# Building a nanobody interface on LptC

The target is the periplasmic protein LptC from Chlorobiales, part of the machinery that carries lipopolysaccharide to the outer membrane; the chain used here may be one domain of it. The binder is a nanobody, a single antibody domain that reaches its target mainly through three loops, CDR1 to CDR3. Every structure and every ranking below is computed; nothing has been measured at the bench.

Target sequence: MKKTPFALLLLVFSTTFFACSSKDSRPKIQTTYIGDNAPVQETWNAEVTFSDSGRVKAILHIKHSAQYRRRNLDEREIDGGFRVDFYNRQGEFTTVLTAERAKIHPSNDMEAFENVVITSNDSTIVRTDYMKWSHNEQKISSNKFVTITKPNEVLRGYGFESDQNMKHYRIFRASGETTIEDDTK

Starting nanobody: QVQLQESGGGLVQAGGSLRLSCAASGSTLSINFMGWYRQAPGKEREFVAGINILGKPIYADSVKGRFTISRDNDTVYLQMNSLKPEDTAVYYCAAADANPDYGRFEPDYWGQGTQVTVSS

Here is the predicted structure of the unmutated complex.
Amino acid sequence: MKKTPFALLLLVFSTTFFACSSKDSRPKIQTTYIGDNAPVQETWNAEVTFSDSGRVKAILHIKHSAQYRRRNLDEREIDGGFRVDFYNRQGEFTTVLTAERAKIHPSNDMEAFENVVITSNDSTIVRTDYMKWSHNEQKISSNKFVTITKPNEVLRGYGFESDQNMKHYRIFRASGETTIEDDTK
Amino acid sequence: QVQLQESGGGLVQAGGSLRLSCAASGSTLSINFMGWYRQAPGKEREFVAGINILGKPIYADSVKGRFTISRDNDTVYLQMNSLKPEDTAVYYCAAADANPDYGRFEPDYWGQGTQVTVSS
Repeated sequence: MKKTPFALLLLVFSTTFFACSSKDSRPKIQTTYIGDNAPVQETWNAEVTFSDSGRVKAILHIKHSAQYRRRNLDEREIDGGFRVDFYNRQGEFTTVLTAERAKIHPSNDMEAFENVVITSNDSTIVRTDYMKWSHNEQKISSNKFVTITKPNEVLRGYGFESDQNMKHYRIFRASGETTIEDDTK
Repeated sequence: QVQLQESGGGLVQAGGSLRLSCAASGSTLSINFMGWYRQAPGKEREFVAGINILGKPIYADSVKGRFTISRDNDTVYLQMNSLKPEDTAVYYCAAADANPDYGRFEPDYWGQGTQVTVSS
């Protein structure tokens, strides 16, 4: 396998075009570019499926997105809220990320901003103002303040890394508290 | 902006059942919790049941085993079985945007309420 991030690349192409209209229905949108602030394409209420080897890994739900061409770079911005549903290798729904805004870069990396909340099926909740998804590493991370809440404990830190299913995560410069005595270590 | 609309309230005999529904509309993608509160005459509003965005339910002790909450996209349901006169209240749908506090449901949005009356 040479060029990897076909899943993310496929996401960008397939969902944008299929959600708004068919593929070669690439719109006959006349680019109205009065300056750099005009989008070249907009999409409302889109759903994007990420697959790897025929298995659904994630489904992205987008209220509104706009693609811009700025300084020879294509950027897609998401606003009005969005949600990502993550699935594990068994096809189980494991994790949801929500936030208010996002950017998708030409590298297919994604950044989420404002009220970022990650909820896992083991009742772990991660809250921060910023989260990045690294396409190549298939990991999520933040260099900002992060709160991790579990039934019996709260952890706080500056820095967070995890796989997208929250199976293995780390929090940096952490502090916190636990509520219930546990005799299993 | 999120709007919540309840339905399914009414009058029922003790031991009976009702199913409440609440549909959310508007900017719903960031709703991380939905649930139900109730307020009986002369009492403070109290939590009944909630469900997170992954479908994990939480119940108040007083209804556990009798009520079942479920969620389908932006609609939450409360199946109420084995109803007792003390379940009589106005039931409010509630939702929390992208920042629920674990173990505590701090709603950002409220419905108008629906009356449930359980007669002896």

Residues are counted sequentially along each chain as shown, not by an antibody numbering scheme.

In the starting model, the nanobody lies across a largely β-strand surface of LptC. From CDR1, L29 rests on target residues H61, I62, K63, G81 and F82, while N32 hydrogen-bonds to T98 and touches V117. From CDR2, I53 meets R83, V96 and T119, and L54 sits in a broad patch formed by F93, T94, T95, V96, T119, S120 and N121. From CDR3, Y102 covers S123, I125, T149 and P151. The surface is mixed: greasy side chains, many threonines and a few charges.

## 1. P100K

Replacing P100 in CDR3 with lysine is expected to reduce affinity severely. In the starting design, this proline only grazes I125 and R127 of the target. With K100, the model no longer settles on a reliable arrangement, so there are no new contacts to compare. One plausible reason is charge: lysine brings a positive group close to the target's R127, which is also positive. The starting design remains the current lead.

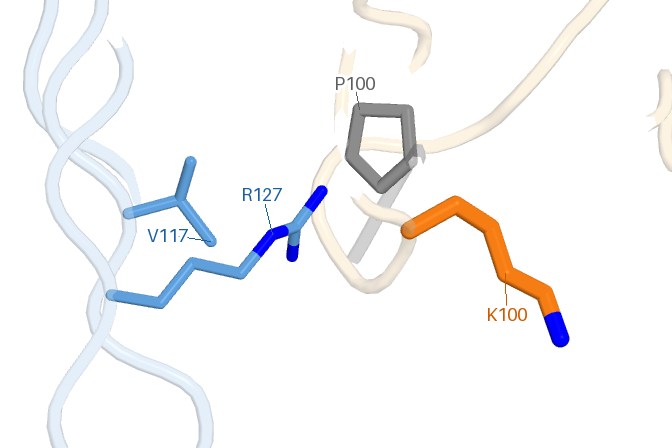
Close-up of P100K, with the old side chain in gray, the new one in orange and target residues V117 and R127 in blue. These views use one predicted model apiece and draw its polar contacts as dashes; only those that persist from model to model count as bonds in the text.

## 2. N32M

With the CDR1 replacement N32M, the modelled interaction becomes far weaker than in the current lead. N32 hydrogen-bonds to T98 on the target and leans on V117. Methionine is of a size to reach the same area, but its side chain is nonpolar and cannot replace that hydrogen bond, which probably matters here. The prediction gives no dependable placement for M32, so its actual surroundings stay unknown. N32 is kept.

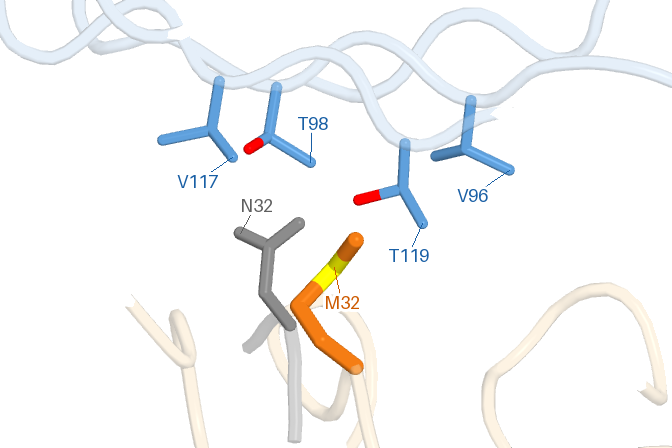
Close-up of N32M with target residues V96, T98, V117 and T119.

## 3. L54I

L54I, in CDR2, ranks lower than the current lead. L54 has the widest reach of any binder residue in the starting interface, touching the target's F93, T94, T95, V96, T119, S120 and N121. Isoleucine is equally greasy and has the same number of atoms, so polarity cannot be the issue; its different branching may simply fill the patch less well. That remains a guess, because the model with I54 has no trustworthy pose. L54 stays.

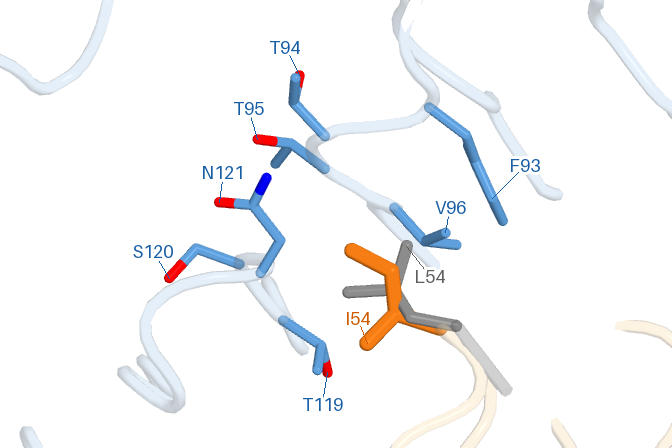
Close-up of L54I with target residues F93, T94, T95, V96, T119, S120 and N121.

## 4. S30R

The CDR1 replacement S30R outperforms the current lead in silico by a large margin. S30 is small and makes only passing contact with T98 and E100 of the target. R30 extends over G81, T98 and A99 and forms a salt bridge with E100. The likely reason is the pairing of opposite charges, helped by the longer side chain's added contact. S30R is carried forward, and the design containing it becomes the current lead.

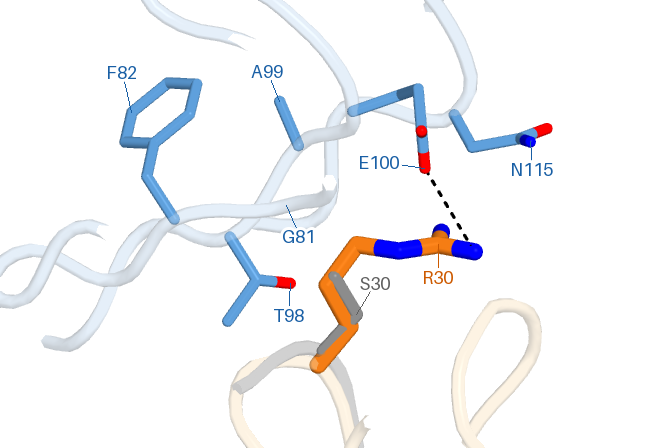
Close-up of S30R with target residues G81, F82, T98, A99, E100 and N115.

## 5. L29Y

Next to the new R30, the replacement L29Y causes predicted affinity to fall steeply. L29 sits against H61, I62 and K63 of the target, a small greasy contact at the edge of CDR1. Tyrosine is aromatic and could in principle suit such neighbors, but it is also bulkier, and may be harder to accommodate. The prediction does not place Y29 with any certainty, so the contacts cannot settle the matter. L29 is retained.

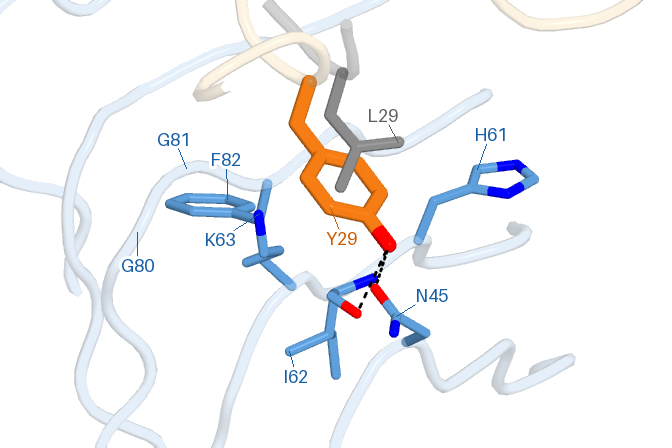
Close-up of L29Y with target residues N45, H61, I62, K63, G80, G81 and F82.

## 6. P100R

P100R is expected to reduce affinity greatly relative to the current lead. P100 lightly brushes V117 and I125 on the target. This time there is a contact to read: the backbone of R100 hydrogen-bonds to R127. Nearby, binder residue N99 gains contact with N115, while Y102 loses S123. As with lysine at this position, a positive side chain near the target's R127 may be unfavorable, and the extra hydrogen bond does not make up for it in the ranking. P100 stays in place.

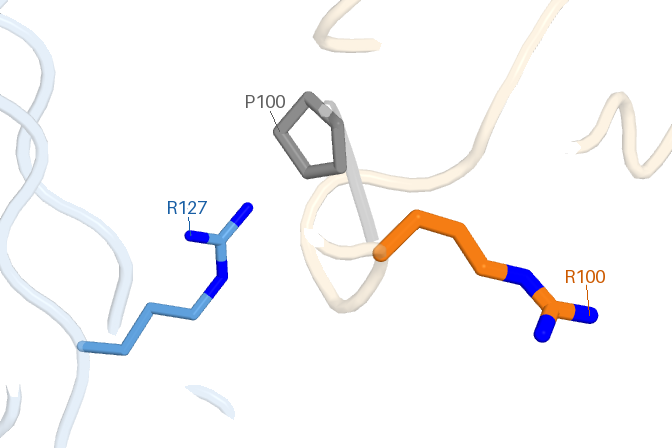
Close-up of P100R, with the old binder laid onto the new pose and target residue R127 drawn.

## 7. R30Y and L54Q

This design makes two replacements together, R30Y in CDR1 and L54Q in CDR2, and it ranks far below the current lead. R30 supplies the salt bridge to the target's E100, which tyrosine, being uncharged, cannot form. L54 fills the patch around F93 and V96, where glutamine would put a polar group. Either change could plausibly hurt, but the pair was made at once and the model finds no firm pose, so the blame cannot be divided. Neither is carried forward.

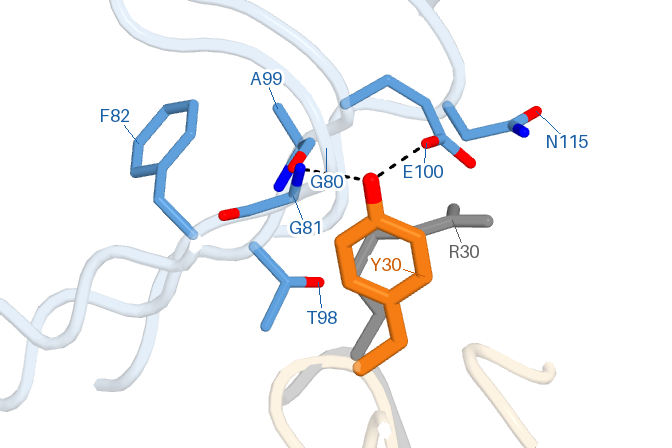
Close-up of R30Y with target residues G80, G81, F82, T98, A99, E100 and N115.

## 8. R30E

The single replacement R30E greatly weakens the modelled interaction. In the current lead, R30 lies along G81, T98 and A99 and pairs with the target's E100. Glutamate reverses the charge, setting negative against negative, and repulsion is the natural inference. The model loses its reliable arrangement, so no contacts of E30 can be cited. R30 remains.

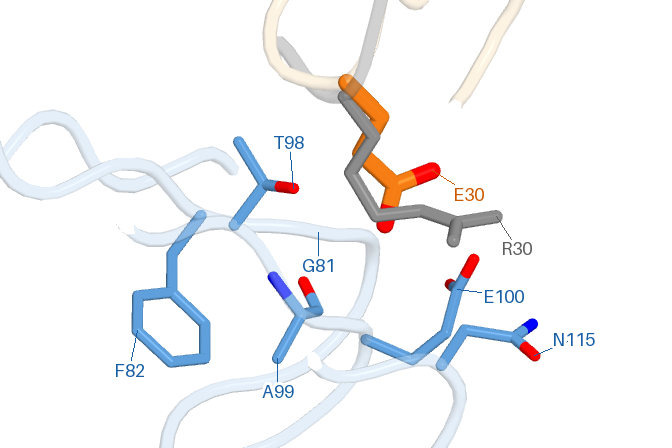
Close-up of R30E with target residues G81, F82, T98, A99, E100 and N115.

## 9. N32Q and D97N

The paired replacements N32Q, in CDR1, and D97N, in CDR3, rank higher than the current lead. Q32 keeps the hydrogen bond to T98 and the contact with V117 on the target, and adds a hydrogen bond to T119; its longer polar side chain may explain that reach. D97 has no steady target contact, and N97 only skims V117. Elsewhere in CDR3, the unchanged N99 now hydrogen-bonds to T119, touches I125, and hydrogen-bonds to R127 through its backbone. The two replacements are not separated, so the gain belongs to the pair. Both are carried forward in a new current lead.

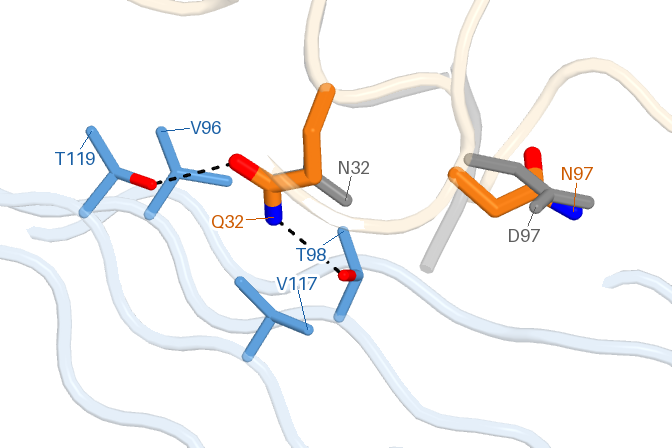
Close-up of N32Q, from the design that also carries D97N, with target residues V96, T98, V117 and T119.

## 10. L29Y

On this new background, L29Y underperforms the current lead in silico. Y29 can now be seen in place: it keeps the contacts with H61, I62 and K63 on the target, adds F82, and hydrogen-bonds to N45. Seen locally, that looks like an improvement. Across the interface, however, N99 loses its hydrogen bond to T119, and Y102 loses one to the backbone of S123. Those distant losses may outweigh the local gain, though the contacts do not prove it. L29 is kept.

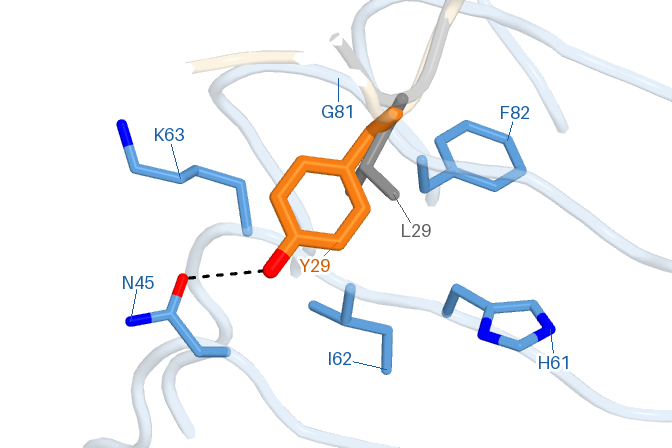
Close-up of L29Y with target residues N45, H61, I62, K63, G81 and F82.

## 11. Y102W

Y102W, in CDR3, leaves predicted affinity about where it was. Y102 hydrogen-bonds to the backbone of the target's S123 and lies against I125, T149, K150 and P151. W102 keeps that hydrogen bond and the contact with P151, and adds contact with S123, but gives up the other three. N99 also loses its contacts with T119, I125 and R127. Both side chains are large aromatics able to hydrogen-bond, which may be why the exchange is tolerated. With no gain, Y102 stays in the current lead.

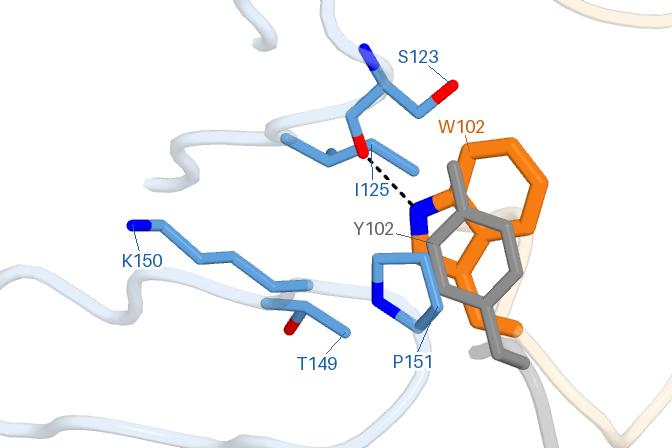
Close-up of Y102W with target residues S123, I125, T149, K150 and P151.

## 12. L29S

L29S is expected to reduce affinity drastically. L29 offers a greasy side chain to H61, I62 and K63 of the target; serine is both smaller and more polar, so it probably leaves that contact largely unfilled. The prediction gives no secure pose for S29 to confirm this. The current lead keeps L29.

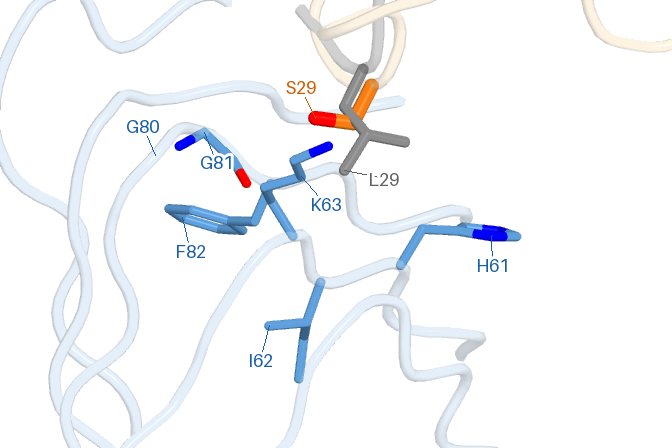
Close-up of L29S with target residues H61, I62, K63, G80, G81 and F82.

## 13. R30I and I53L

Together, R30I in CDR1 and I53L in CDR2 send predicted affinity sharply down. R30 contacts G81, T98, A99 and E100 on the target and holds the salt bridge with E100; isoleucine has no charge with which to keep it. I53 touches R83 and V96, and leucine there is a much milder chemical change. Losing the charge pair is the more obvious suspect, but the two replacements are not tested apart here and the pose is unreliable. Neither is carried forward.

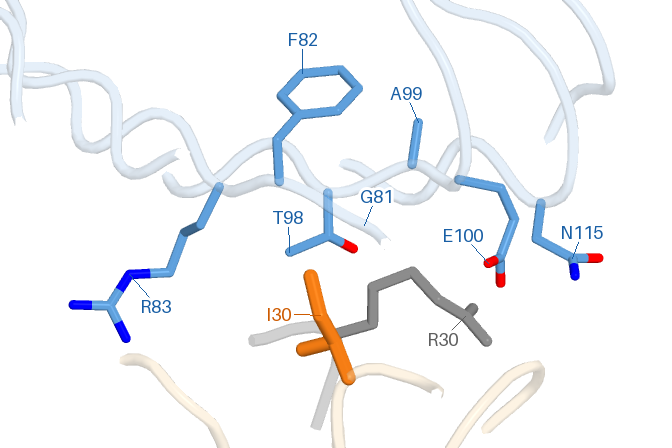
Close-up of R30I with target residues G81, F82, R83, T98, A99, E100 and N115.

## 14. N99P

The CDR3 replacement N99P ranks higher than the current lead. The contacts change in both directions. N99 touches V117 and I125, hydrogen-bonds to T119, and hydrogen-bonds to R127 through its backbone; P99 gives up both hydrogen bonds and rests on T119 and I125. Around it, A98 reaches V117, D101 reaches T149 and Y102 reaches V154, while Y102 loses I125 and its hydrogen bond to the backbone of S123, and L54 loses V96. Nonpolar proline may suit I125 better, but the contacts alone do not account for the gain. N99P is carried forward, giving a new current lead.

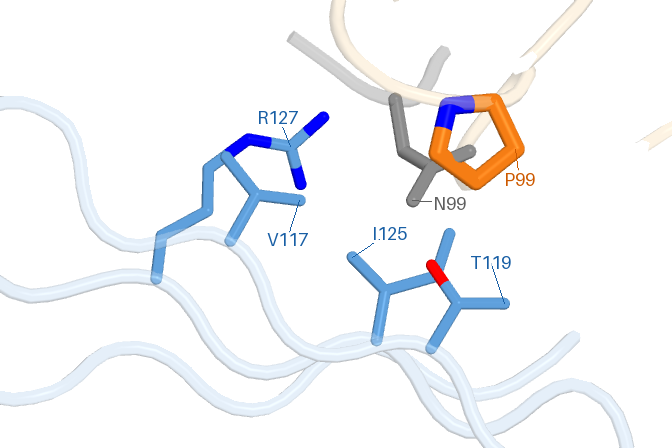
Close-up of N99P with target residues V117, T119, I125 and R127.

## 15. L29Y and N97L

Replacing L29 with tyrosine and N97 with leucine in one design gives a predicted affinity level with the current lead. Y29 keeps the leucine's target contacts at H61, I62, K63 and F82, and adds G81 and a hydrogen bond to N45. L97 merely skims T98 and V117, just as N97 does. The added contacts bring no predicted benefit, and the contacts do not show why. Neither replacement is adopted.

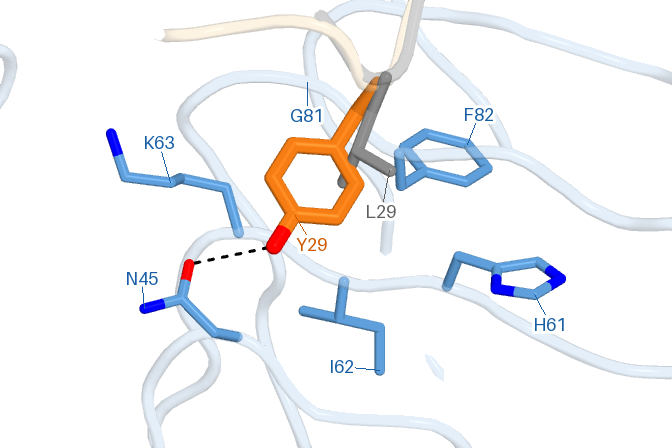
Close-up of L29Y, from the design that also carries N97L, with target residues N45, H61, I62, K63, G81 and F82.

## 16. I53T

I53T, in CDR2, neither strengthens nor weakens the modelled interaction noticeably. I53 rests on R83 and V96 of the target; T53 keeps V96 and exchanges R83 for F93. Farther away, Y102 loses V154. Threonine is smaller and more polar, yet still has a methyl group to offer V96, which may be why little changes. I53 stays.

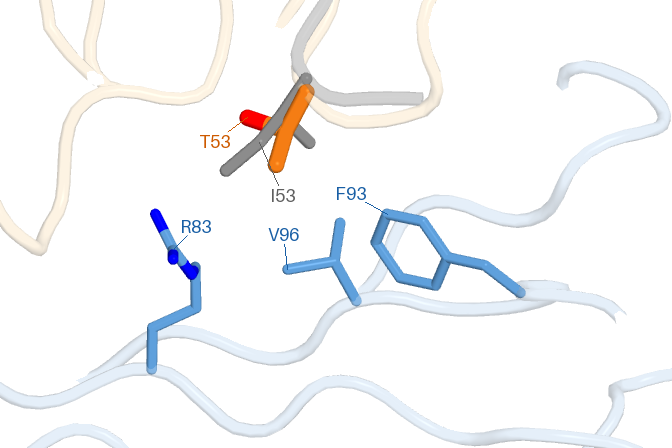
Close-up of I53T with target residues R83, F93 and V96.

## The final design

The best design overall is the one reached with N99P. It carries S30R, N32Q, D97N and N99P, and its predicted affinity is far higher than that of the starting nanobody. The modelled interface is confident, though whether it binds in reality is unknown.

Final nanobody: QVQLQESGGGLVQAGGSLRLSCAASGSTLRIQFMGWYRQAPGKEREFVAGINILGKPIYADSVKGRFTISRDNDTVYLQMNSLKPEDTAVYYCAAANAPPDYGRFEPDYWGQGTQVTVSS

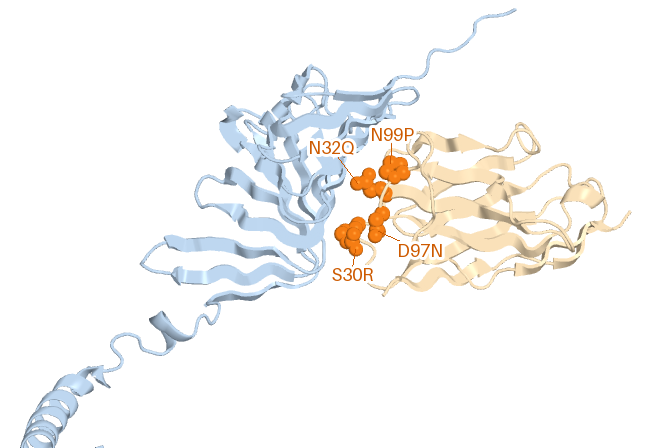
The whole final complex, with the target in pale blue, the binder in pale orange, and the side chains that differ from the start as orange spheres.

## What this target wants from a binder

The predictions favor a positive side chain at binder position 30, facing the target's E100. Arginine there brings a large predicted gain, and glutamate a large loss. Tyrosine and isoleucine also rank far lower, but only alongside a second replacement.

At position 32, they favor a polar side chain that can hydrogen-bond to T98. In the final model, Q32 also bonds to T119 and to the backbone of V117. Methionine does badly, while glutamine's gain is shared with D97N.

Greasy contacts frame this polar center. Leucine is the safest choice at 29, against H61, I62, K63 and F82: serine ranks far lower, and tyrosine ranges from far worse to level, never better. Leucine is also favored at 54, since even isoleucine ranks lower. Position 53 is more forgiving, accepting threonine without apparent cost.

In CDR3, the predictions favor proline at 99, beside T119 and I125, and a large aromatic at 102, where tyrosine and tryptophan rank alike. Position 100 is best kept free of positive charge: lysine and arginine both rank far lower near R127. The final model also shows D101 in a salt bridge with R127, and K56 hydrogen-bonding to the backbone of N121; neither position has been varied, so their importance is untested.

The broader lesson is to match charge and polarity first, and to distrust a simple tally of contacts. Y29 gains a hydrogen bond without ranking higher, whereas P99 gives up two and does.